The starting design is a 64-residue helical minibinder, modelled against a bacterial YcbK family protein.

Target sequence: MTNQTNWRWPDFSRVEMSCRHCEQAYHWPAFMDALQAARDQIGRPFHILSAHRCSLHNARVGGASRSQHLRLAVDIALRDHDPGALYMSLSEAGFTGFGFYTTFIHADMGPVRQWFGTRKARTLWQQD

Starting binder: QPPSFAEILIIMAEILSPKQMREAHKSFKKNATPEQEDEVEMFDEFYALYKHASVDGLKIAFLN

In silico complex, binder last:
């Protein structure tokens, strides 16, 4: 049974933002407000590859105990997006942690930090 | 037609336990030849997403 009365983000579903293992969402309206604002700015759909991950699933996959996915983070596919425009819309919306990959970007609201997943990702993301 | 490396990784994600997948990633990186650098980079990014995403998300990111 869904709690549809509390979901106010029209371009995202509770399901895609929920843990794939336990199906629970992490309630964080400010995160979702920022994500919706970034989506509105871009004007193109986000393909959410992953979001919340519960502690049991995190342990099963060997994830870090401080992973922002234990609260809420997003991995967004780059398909159909200009990488620079996607990053800028997320940064302007208030996301603070970024992981740069060749096929997706990780964004969260944890410590200010950035990393590149591979050498090819660094090349892709550093072209202007 | 033999499967692409991305297709092999997807099959592995469907079949292997998380522990087996973690060990496969470590072993592949350790044993890779210089000619396999593209595969190592793909597996690195695949595994980073594997830890968070469903198989459907992995297919979106790594298959056509």
């Amino acid at each position: 049974m869904t709690n549809q009365t509390n979901w106010r983000w029209p371009d995202f579903s509770r399901v895609e933002m929920s843990c794939r293992h336990c199906e629970q969402a992490y309630h964080w309206p400010a995160f979702m407000d920022a994500l919706q604002a970034a989506r509105d700015q871009i004007g193109r759909p986000f393909h959410i590859l992953s979001a919340h991950r519960c502690s049991l699933h995190n342990a099963r996959v060997g994830g870090a105990s401080r992973s922002q996915h234990l609260r809420l983070a997003v991995d967004i596919a780059l398909r159909d997006h200009d990488p620079g425009a996607l990053y800028m819309s997320l940064s302007e919306a208030g996301f603070t942690g970024f992981g740069f990959y060749t096929t997706f970007i990780h964004a969260d609201m944890g410590p200010v930090r950035q990393w590149f997943g591979t050498r090819k990702a660094r090349t892709l993301w550093q072209q202007d | 037609q033999p499967p692409s490396f991305a297709e092999i990784l997807i099959i592995m994600a469907e079949i292997l336990s998380p522990k087996q997948m973690r060990e496969a990633h470590k072993s592949f990186k350790k044993n890779a030849t210089p000619e396999q650098e593209d595969e190592v980079e793909m597996f690195d990014e695949f595994y980073a997403l594997y830890k968070h995403a469903s198989v459907d998300g992995l297919k979106i990111a790594f298959l056509n």

The binder's third helix lays E37, D38 and E41 against target R119 and K120, E45 against target Y101, T102 and T118, and A48 and L49 against a largely nonpolar patch. The following loop reaches target R53, and the fourth helix meets target L49. Nothing here is measured: all structures and outcomes are computed predictions. Replacements are always in the binder, and the starting design is the first running best.

## Candidate 1

Q: Suppose we introduce P to V at position 18, E to T at 37, I to A at 60 and F to N at 62. What happens to binding?

A: It probably weakens. No reliable pose emerges. Threonine gives up the salt bridge to target R119, and alanine offers target L49 less nonpolar surface; either could matter.

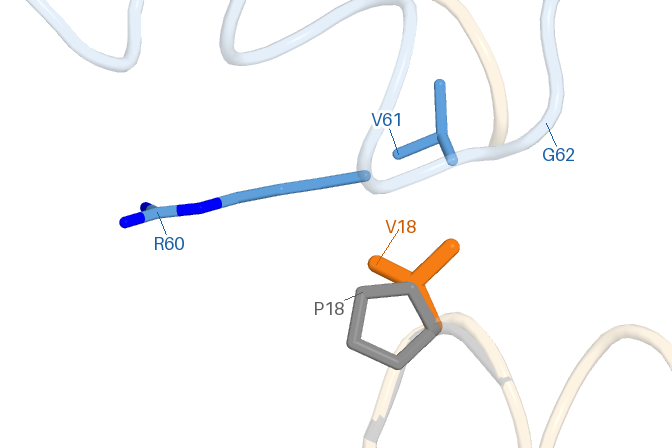
P to V at 18 near target R60 and V61, overlaid on the earlier pose, with old side chain gray, new orange and target blue. Throughout, dashed lines are the polar contacts of just the one model drawn; the text counts only contacts that most of the models share.

## Candidate 2

Q: Could you check whether E to Q at position 37 and D to S at 44 make a stronger partner?

A: No, a much weaker one is predicted, with no dependable placement. D44 only grazes target T118, so losing the charge that pairs with target R119 is the likelier cause.

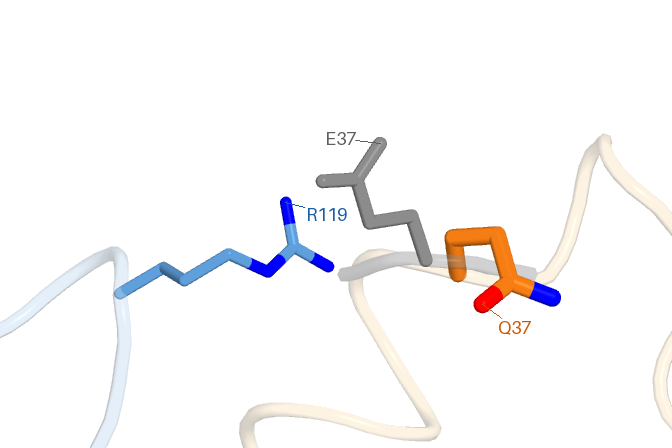
E to Q at 37, with target R119.

## Candidate 3

Q: What do E to R at position 37, E to Y at 41, E to D at 45 and S to G at 54 do to affinity?

A: They lower predicted affinity sharply, leaving the pose uncertain. Arginine may repel target R119, tyrosine cannot keep E41's salt bridge, and aspartate may fall short of target T102 and T118.

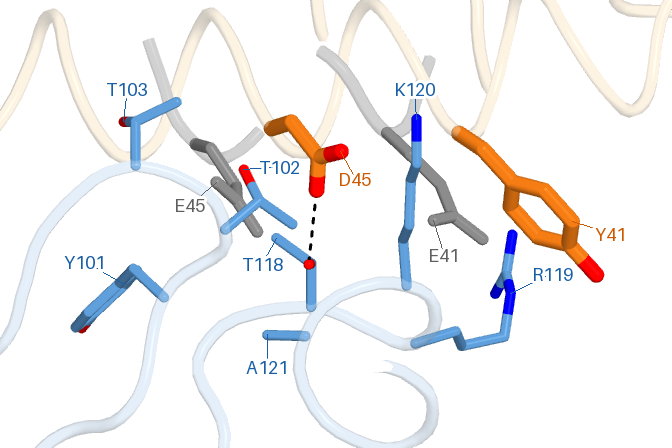
E to D at 45 and E to Y at 41, with target T102, T118, R119 and K120.

## Candidate 4

Q: Suppose we make E to S at position 37, H to T at 52, I to Y at 60 and F to Q at 62. How does binding respond?

A: It likely weakens. The model cannot place this binder confidently. Serine forfeits the salt bridge to target R119, and threonine lacks the ring that H52 rests against target R53 and H69.

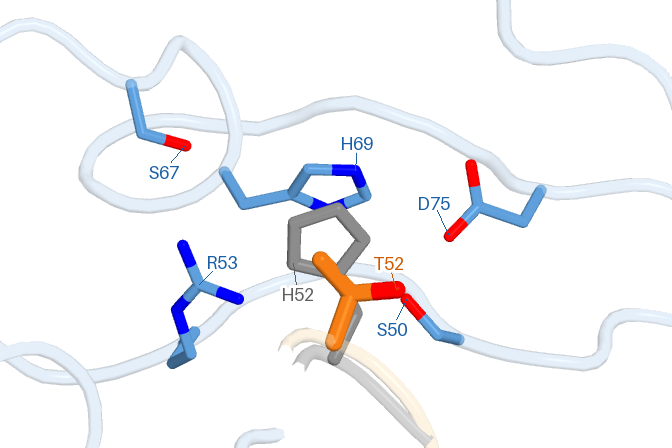
H to T at 52 near target R53 and H69, overlaid on the earlier pose.

## Candidate 5

Q: Do R to H at position 22, D to L at 38, E to K at 41 and A to D at 53 give the target a stronger partner?

A: No, a far weaker one in the model, without a settled pose. D38 and E41 pair with target K120 and R119; leucine removes one charge and lysine reverses the other, plausibly turning attraction into repulsion.

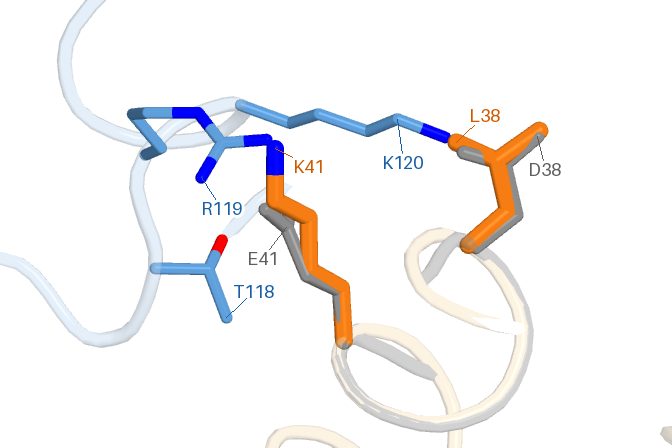
E to K at 41 and D to L at 38 near target R119 and K120, overlaid on the earlier pose.

## Candidate 6

Q: How do E to Q at position 37, E to Q at 41, D to Y at 44 and F to V at 62 affect affinity?

A: Predicted affinity falls steeply. No trustworthy pose remains. Glutamine keeps glutamate's size but cannot form a salt bridge, suggesting that target R119 needs the charge itself.

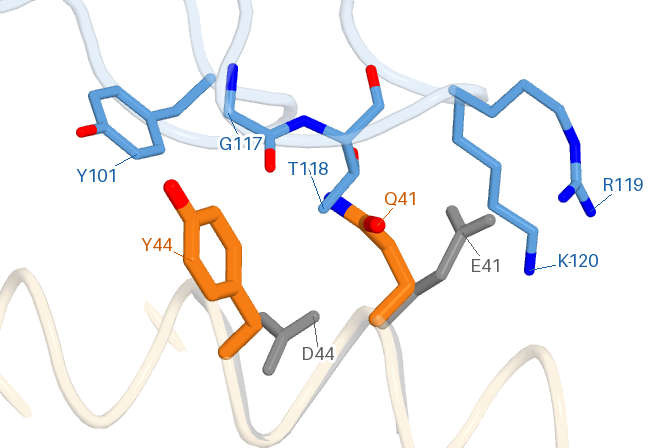
E to Q at 41 and D to Y at 44 near target T118 and R119, overlaid on the earlier pose.

## Candidate 7

Q: Suppose we introduce E to K at position 35 and I to L at 60. What happens to binding?

A: It likely improves, and both replacements join the running best. Leucine keeps isoleucine's contact with target L49, adds target H47, and hydrogen bonds through its backbone to target R79. Branching farther from the backbone may fit better here. Position 35 makes no lasting contact either way, though its charge could contribute.

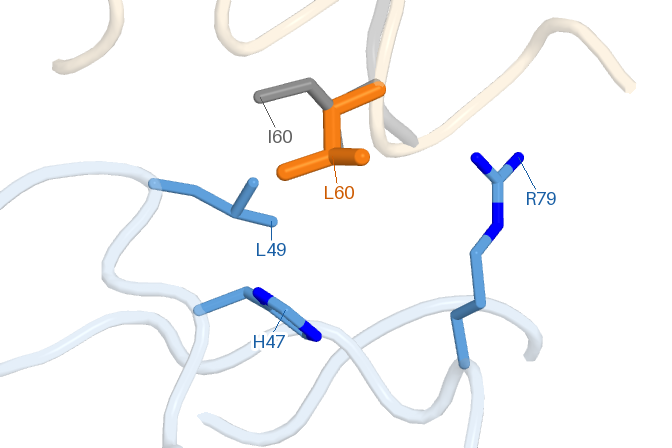
I to L at 60, with target H47, L49 and R79.

## Candidate 8

Q: Could you check whether R to E at position 22, E to Y at 41, H to F at 52 and N to H at 64 beat the running best?

A: No, the predicted partner is much weaker, and its placement is unclear. Phenylalanine cannot make H52's hydrogen bonds to target R53, H69 and D75, while position 41 loses its acid beside target R119 and K120.

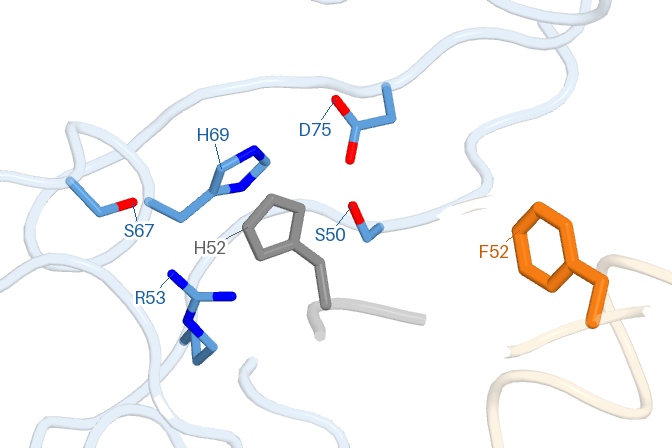
H to F at 52 near target R53, H69 and D75, overlaid on the earlier pose.

## Candidate 9

Q: What do E to I at position 37, E to A at 41, E to Q at 45 and L to V at 60 do to affinity?

A: They greatly lower computed affinity, and no firm pose appears. The glutamates facing target T102 and T118 through K120 all go, and valine may be too short for target H47.

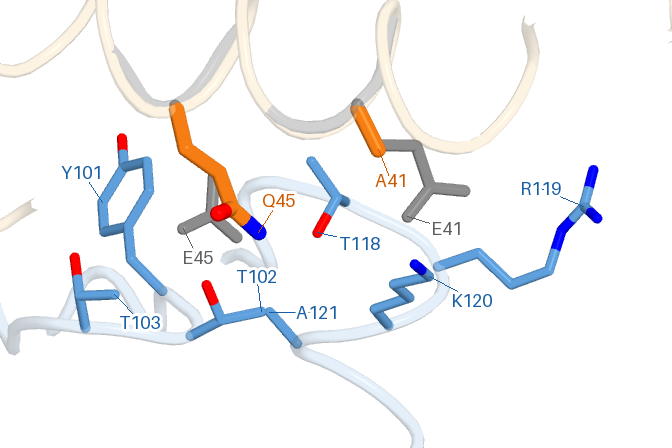
E to Q at 45 and E to A at 41 near target T102, T118 and K120, overlaid on the earlier pose.

## Candidate 10

Q: Suppose we make P to I at position 18, E to Y at 37, D to Q at 38 and E to W at 41. How does binding respond?

A: It probably weakens greatly. The binder finds no convincing position. Aromatic rings can lie against arginine and lysine, but here they seem poor substitutes for the acids facing target R119 and K120.

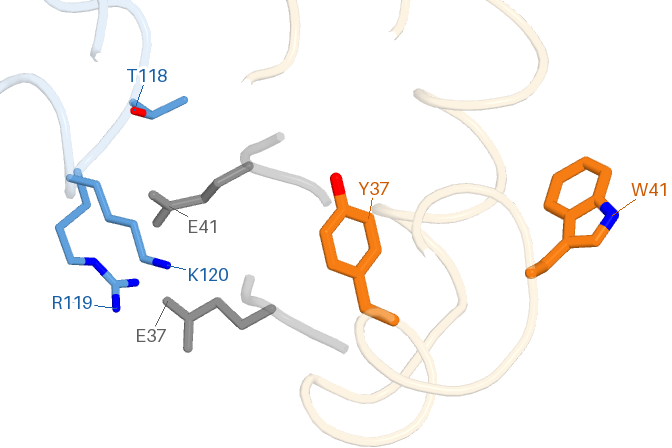
E to W at 41 and E to Y at 37 near target R119 and K120, overlaid on the earlier pose.

## Candidate 11

Q: Do P to V at position 18, E to D at 37, E to D at 45 and S to H at 54 make a stronger partner?

A: No, a far weaker one is expected, with a doubtful pose. Both acids keep their charge but shorten, hinting that reach toward target R119, T102 and T118 matters too. The other replacements may share responsibility.

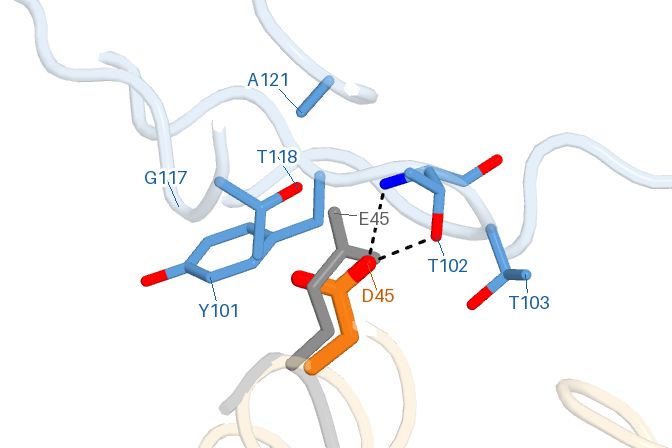
E to D at 45, with target Y101, T102 and T118.

## Candidate 12

Q: How do R to E at position 22, D to E at 44, E to N at 45 and A to S at 53 affect affinity?

A: Modelled affinity drops sharply, with no secure pose. Asparagine, shorter and neutral, probably cannot reproduce E45's hydrogen bonds to target T102 and T118, and an extra glutamate next door does not rescue it.

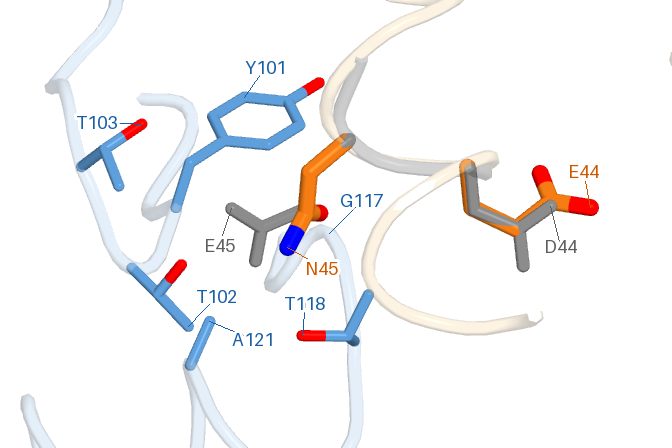
E to N at 45 and D to E at 44 near target T102 and T118, overlaid on the earlier pose.

## Candidate 13

Q: Suppose we introduce E to R at position 41, Y to L at 47, A to G at 48 and G to Y at 57. What happens to binding?

A: It probably weakens. The binder adopts a different pose, where none of these positions holds a stable contact. The old hydrogen bonds from 41 to target K120 and from 47 to target V61 disappear, as does 48's contact with target Y101. Charge repulsion may help drive the move.

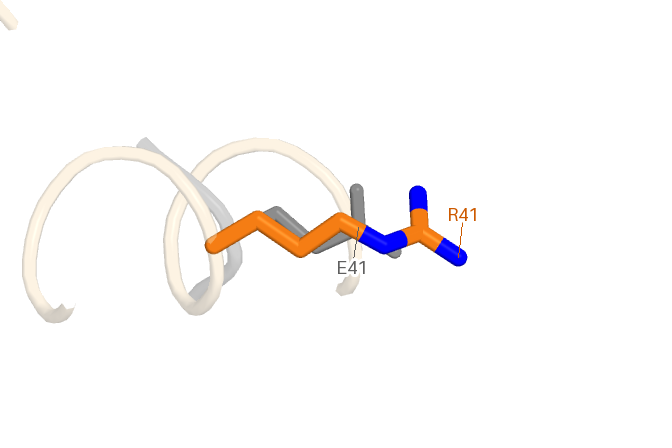
E to R at 41, with the old binder overlaid on the new pose and no target residue near enough to draw.

## Candidate 14

Q: Could you check whether D to P at position 44 and E to R at 45 give a stronger partner?

A: No, a much weaker one is predicted, and it cannot be placed reliably. Proline tends to break helices, and arginine donates hydrogen bonds where E45 accepts them from target T102 and T118.

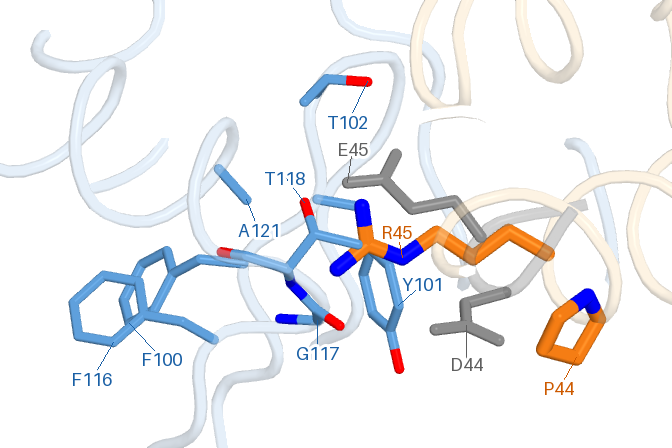
E to R at 45 and D to P at 44 near target Y101, T102 and T118, overlaid on the earlier pose.

## Candidate 15

Q: What do E to N at position 37, D to T at 38, E to D at 41 and A to R at 53 do to affinity?

A: They cut predicted affinity heavily, leaving the pose unresolved. The salt bridges from 37 and 38 to target R119 and K120 lose their acids, and aspartate at 41 may not reach the target backbone.

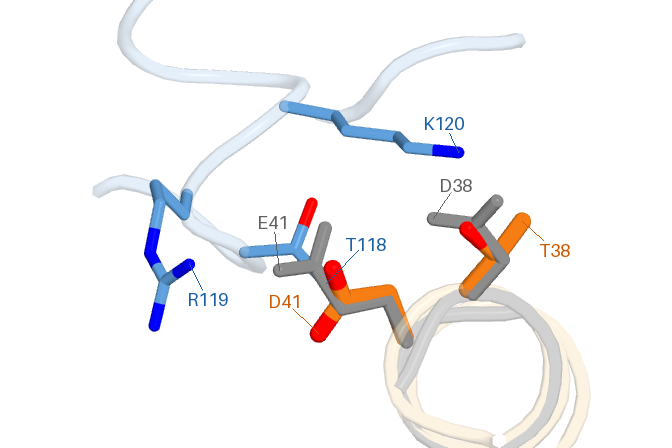
E to D at 41 and D to T at 38 near target R119 and K120, overlaid on the earlier pose.

## Candidate 16

Q: Suppose we make E to M at position 14, A to V at 48, K to N at 51 and H to Y at 52. How does binding respond?

A: It likely improves greatly, and all four enter the running best. Valine keeps target Y101 and adds target F104, plausibly filling nonpolar space. The backbone hydrogen bond at 51 moves from target R53 to H57. Tyrosine gives up histidine's hydrogen bonds but lies against target R53, H57 and V61 and hydrogen bonds to target N58. Position 14 stays off the interface.

Elsewhere, E41 gains a hydrogen bond to the backbone of target R119, and E45 bonds to target T103, although E41 loses its packing against target K120 and L60 leaves target L49. No single replacement can claim the gain.

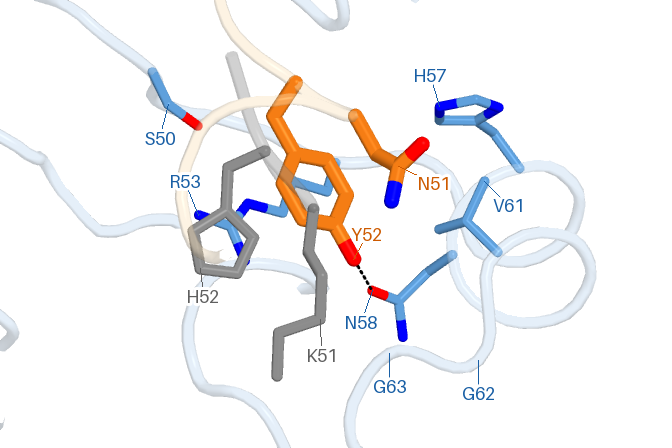
H to Y at 52 and K to N at 51, with target R53, H57, N58 and V61.

## Candidate 17

Q: Do V to E at position 48, Y to H at 52, A to G at 53 and V to I at 55 beat the running best?

A: No, the modelled partner is far weaker and has no clear pose. Glutamate puts a charge where valine meets target Y101 and F104, and histidine may not reach target N58.

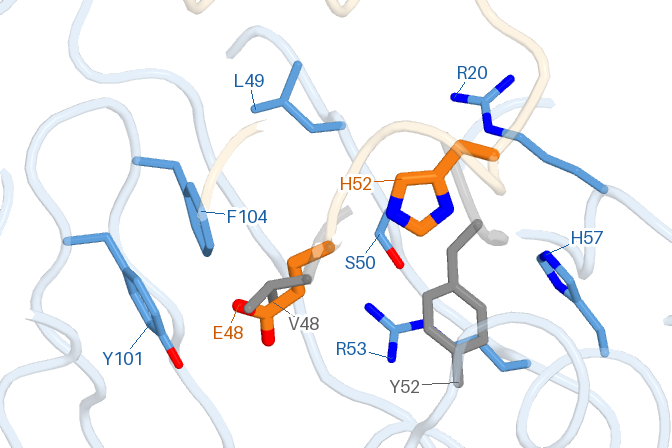
Y to H at 52 and V to E at 48, with target R53, H57, Y101 and F104.

## Candidate 18

Q: How do E to P at position 41 and N to L at 51 affect affinity?

A: Predicted affinity plunges, and the placement becomes unreliable. Proline cannot make E41's hydrogen bonds to the backbone of target R119 and K120, and may bend the helix. Leucine could also disturb the loop beside target H57.

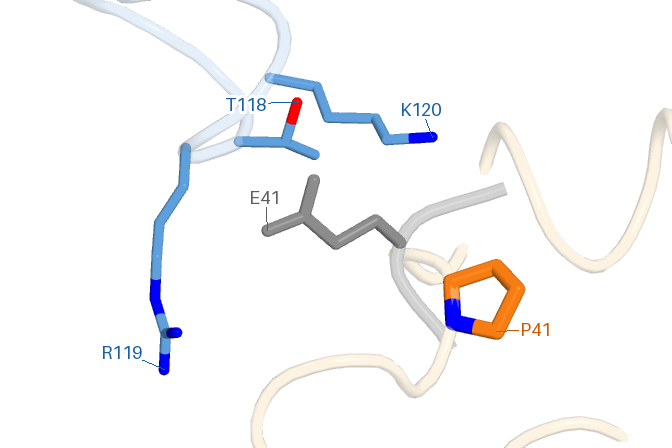
E to P at 41 near target T118, R119 and K120, overlaid on the earlier pose.

## Candidate 19

Q: Suppose we introduce L to F at position 60 and A to S at 61. What happens to binding?

A: It probably weakens greatly. Phenylalanine keeps target H47 and R79 and adds A77, but polar serine only brushes target L49, where alanine sat snugly. E41 also loses its hydrogen bond to the backbone of target R119. These modest shifts do not fully explain the drop.

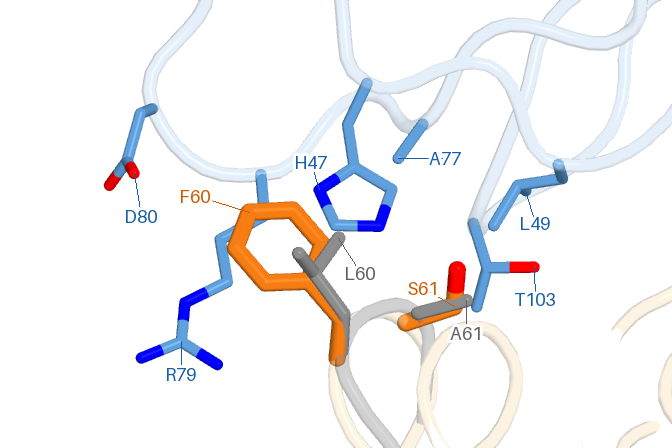
L to F at 60 and A to S at 61, with target H47, L49, A77 and R79.

## What the target wants

The best design is candidate 16, which also carries candidate 7's replacements. It has a confidently modelled interface and is predicted to bind far better than the start.

Final binder: QPPSFAEILIIMAMILSPKQMREAHKSFKKNATPKQEDEVEMFDEFYVLYNYASVDGLKLAFLN

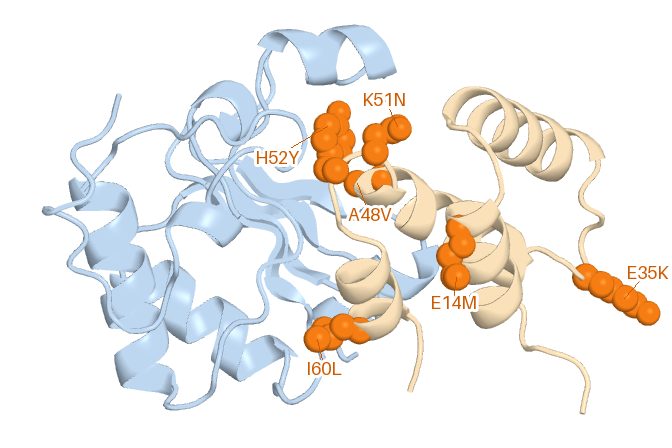
The final complex, with target pale blue, binder pale orange and side chains changed from the start as orange spheres.

The predictions favor an acidic face on the binder's third helix: E37 and D38 pairing with target R119 and K120, E41 bonding to their backbone, and E45 bonding to target T102, T103 and T118. Beside it, they favor nonpolar V48 and L49 against target F104, then N51 and a hydroxyl-bearing ring, Y52, against target H57 and V61. In the fourth helix, they favor leucine at 60 against target H47 and R79, and alanine at 61 against target L49.

Since replacements always come in groups, each preference is an inference. The predictions argue against neutralizing, reversing or shortening those acids, putting proline in the third helix, placing a charge at 48, or combining a bulkier residue at 60 with a polar one at 61.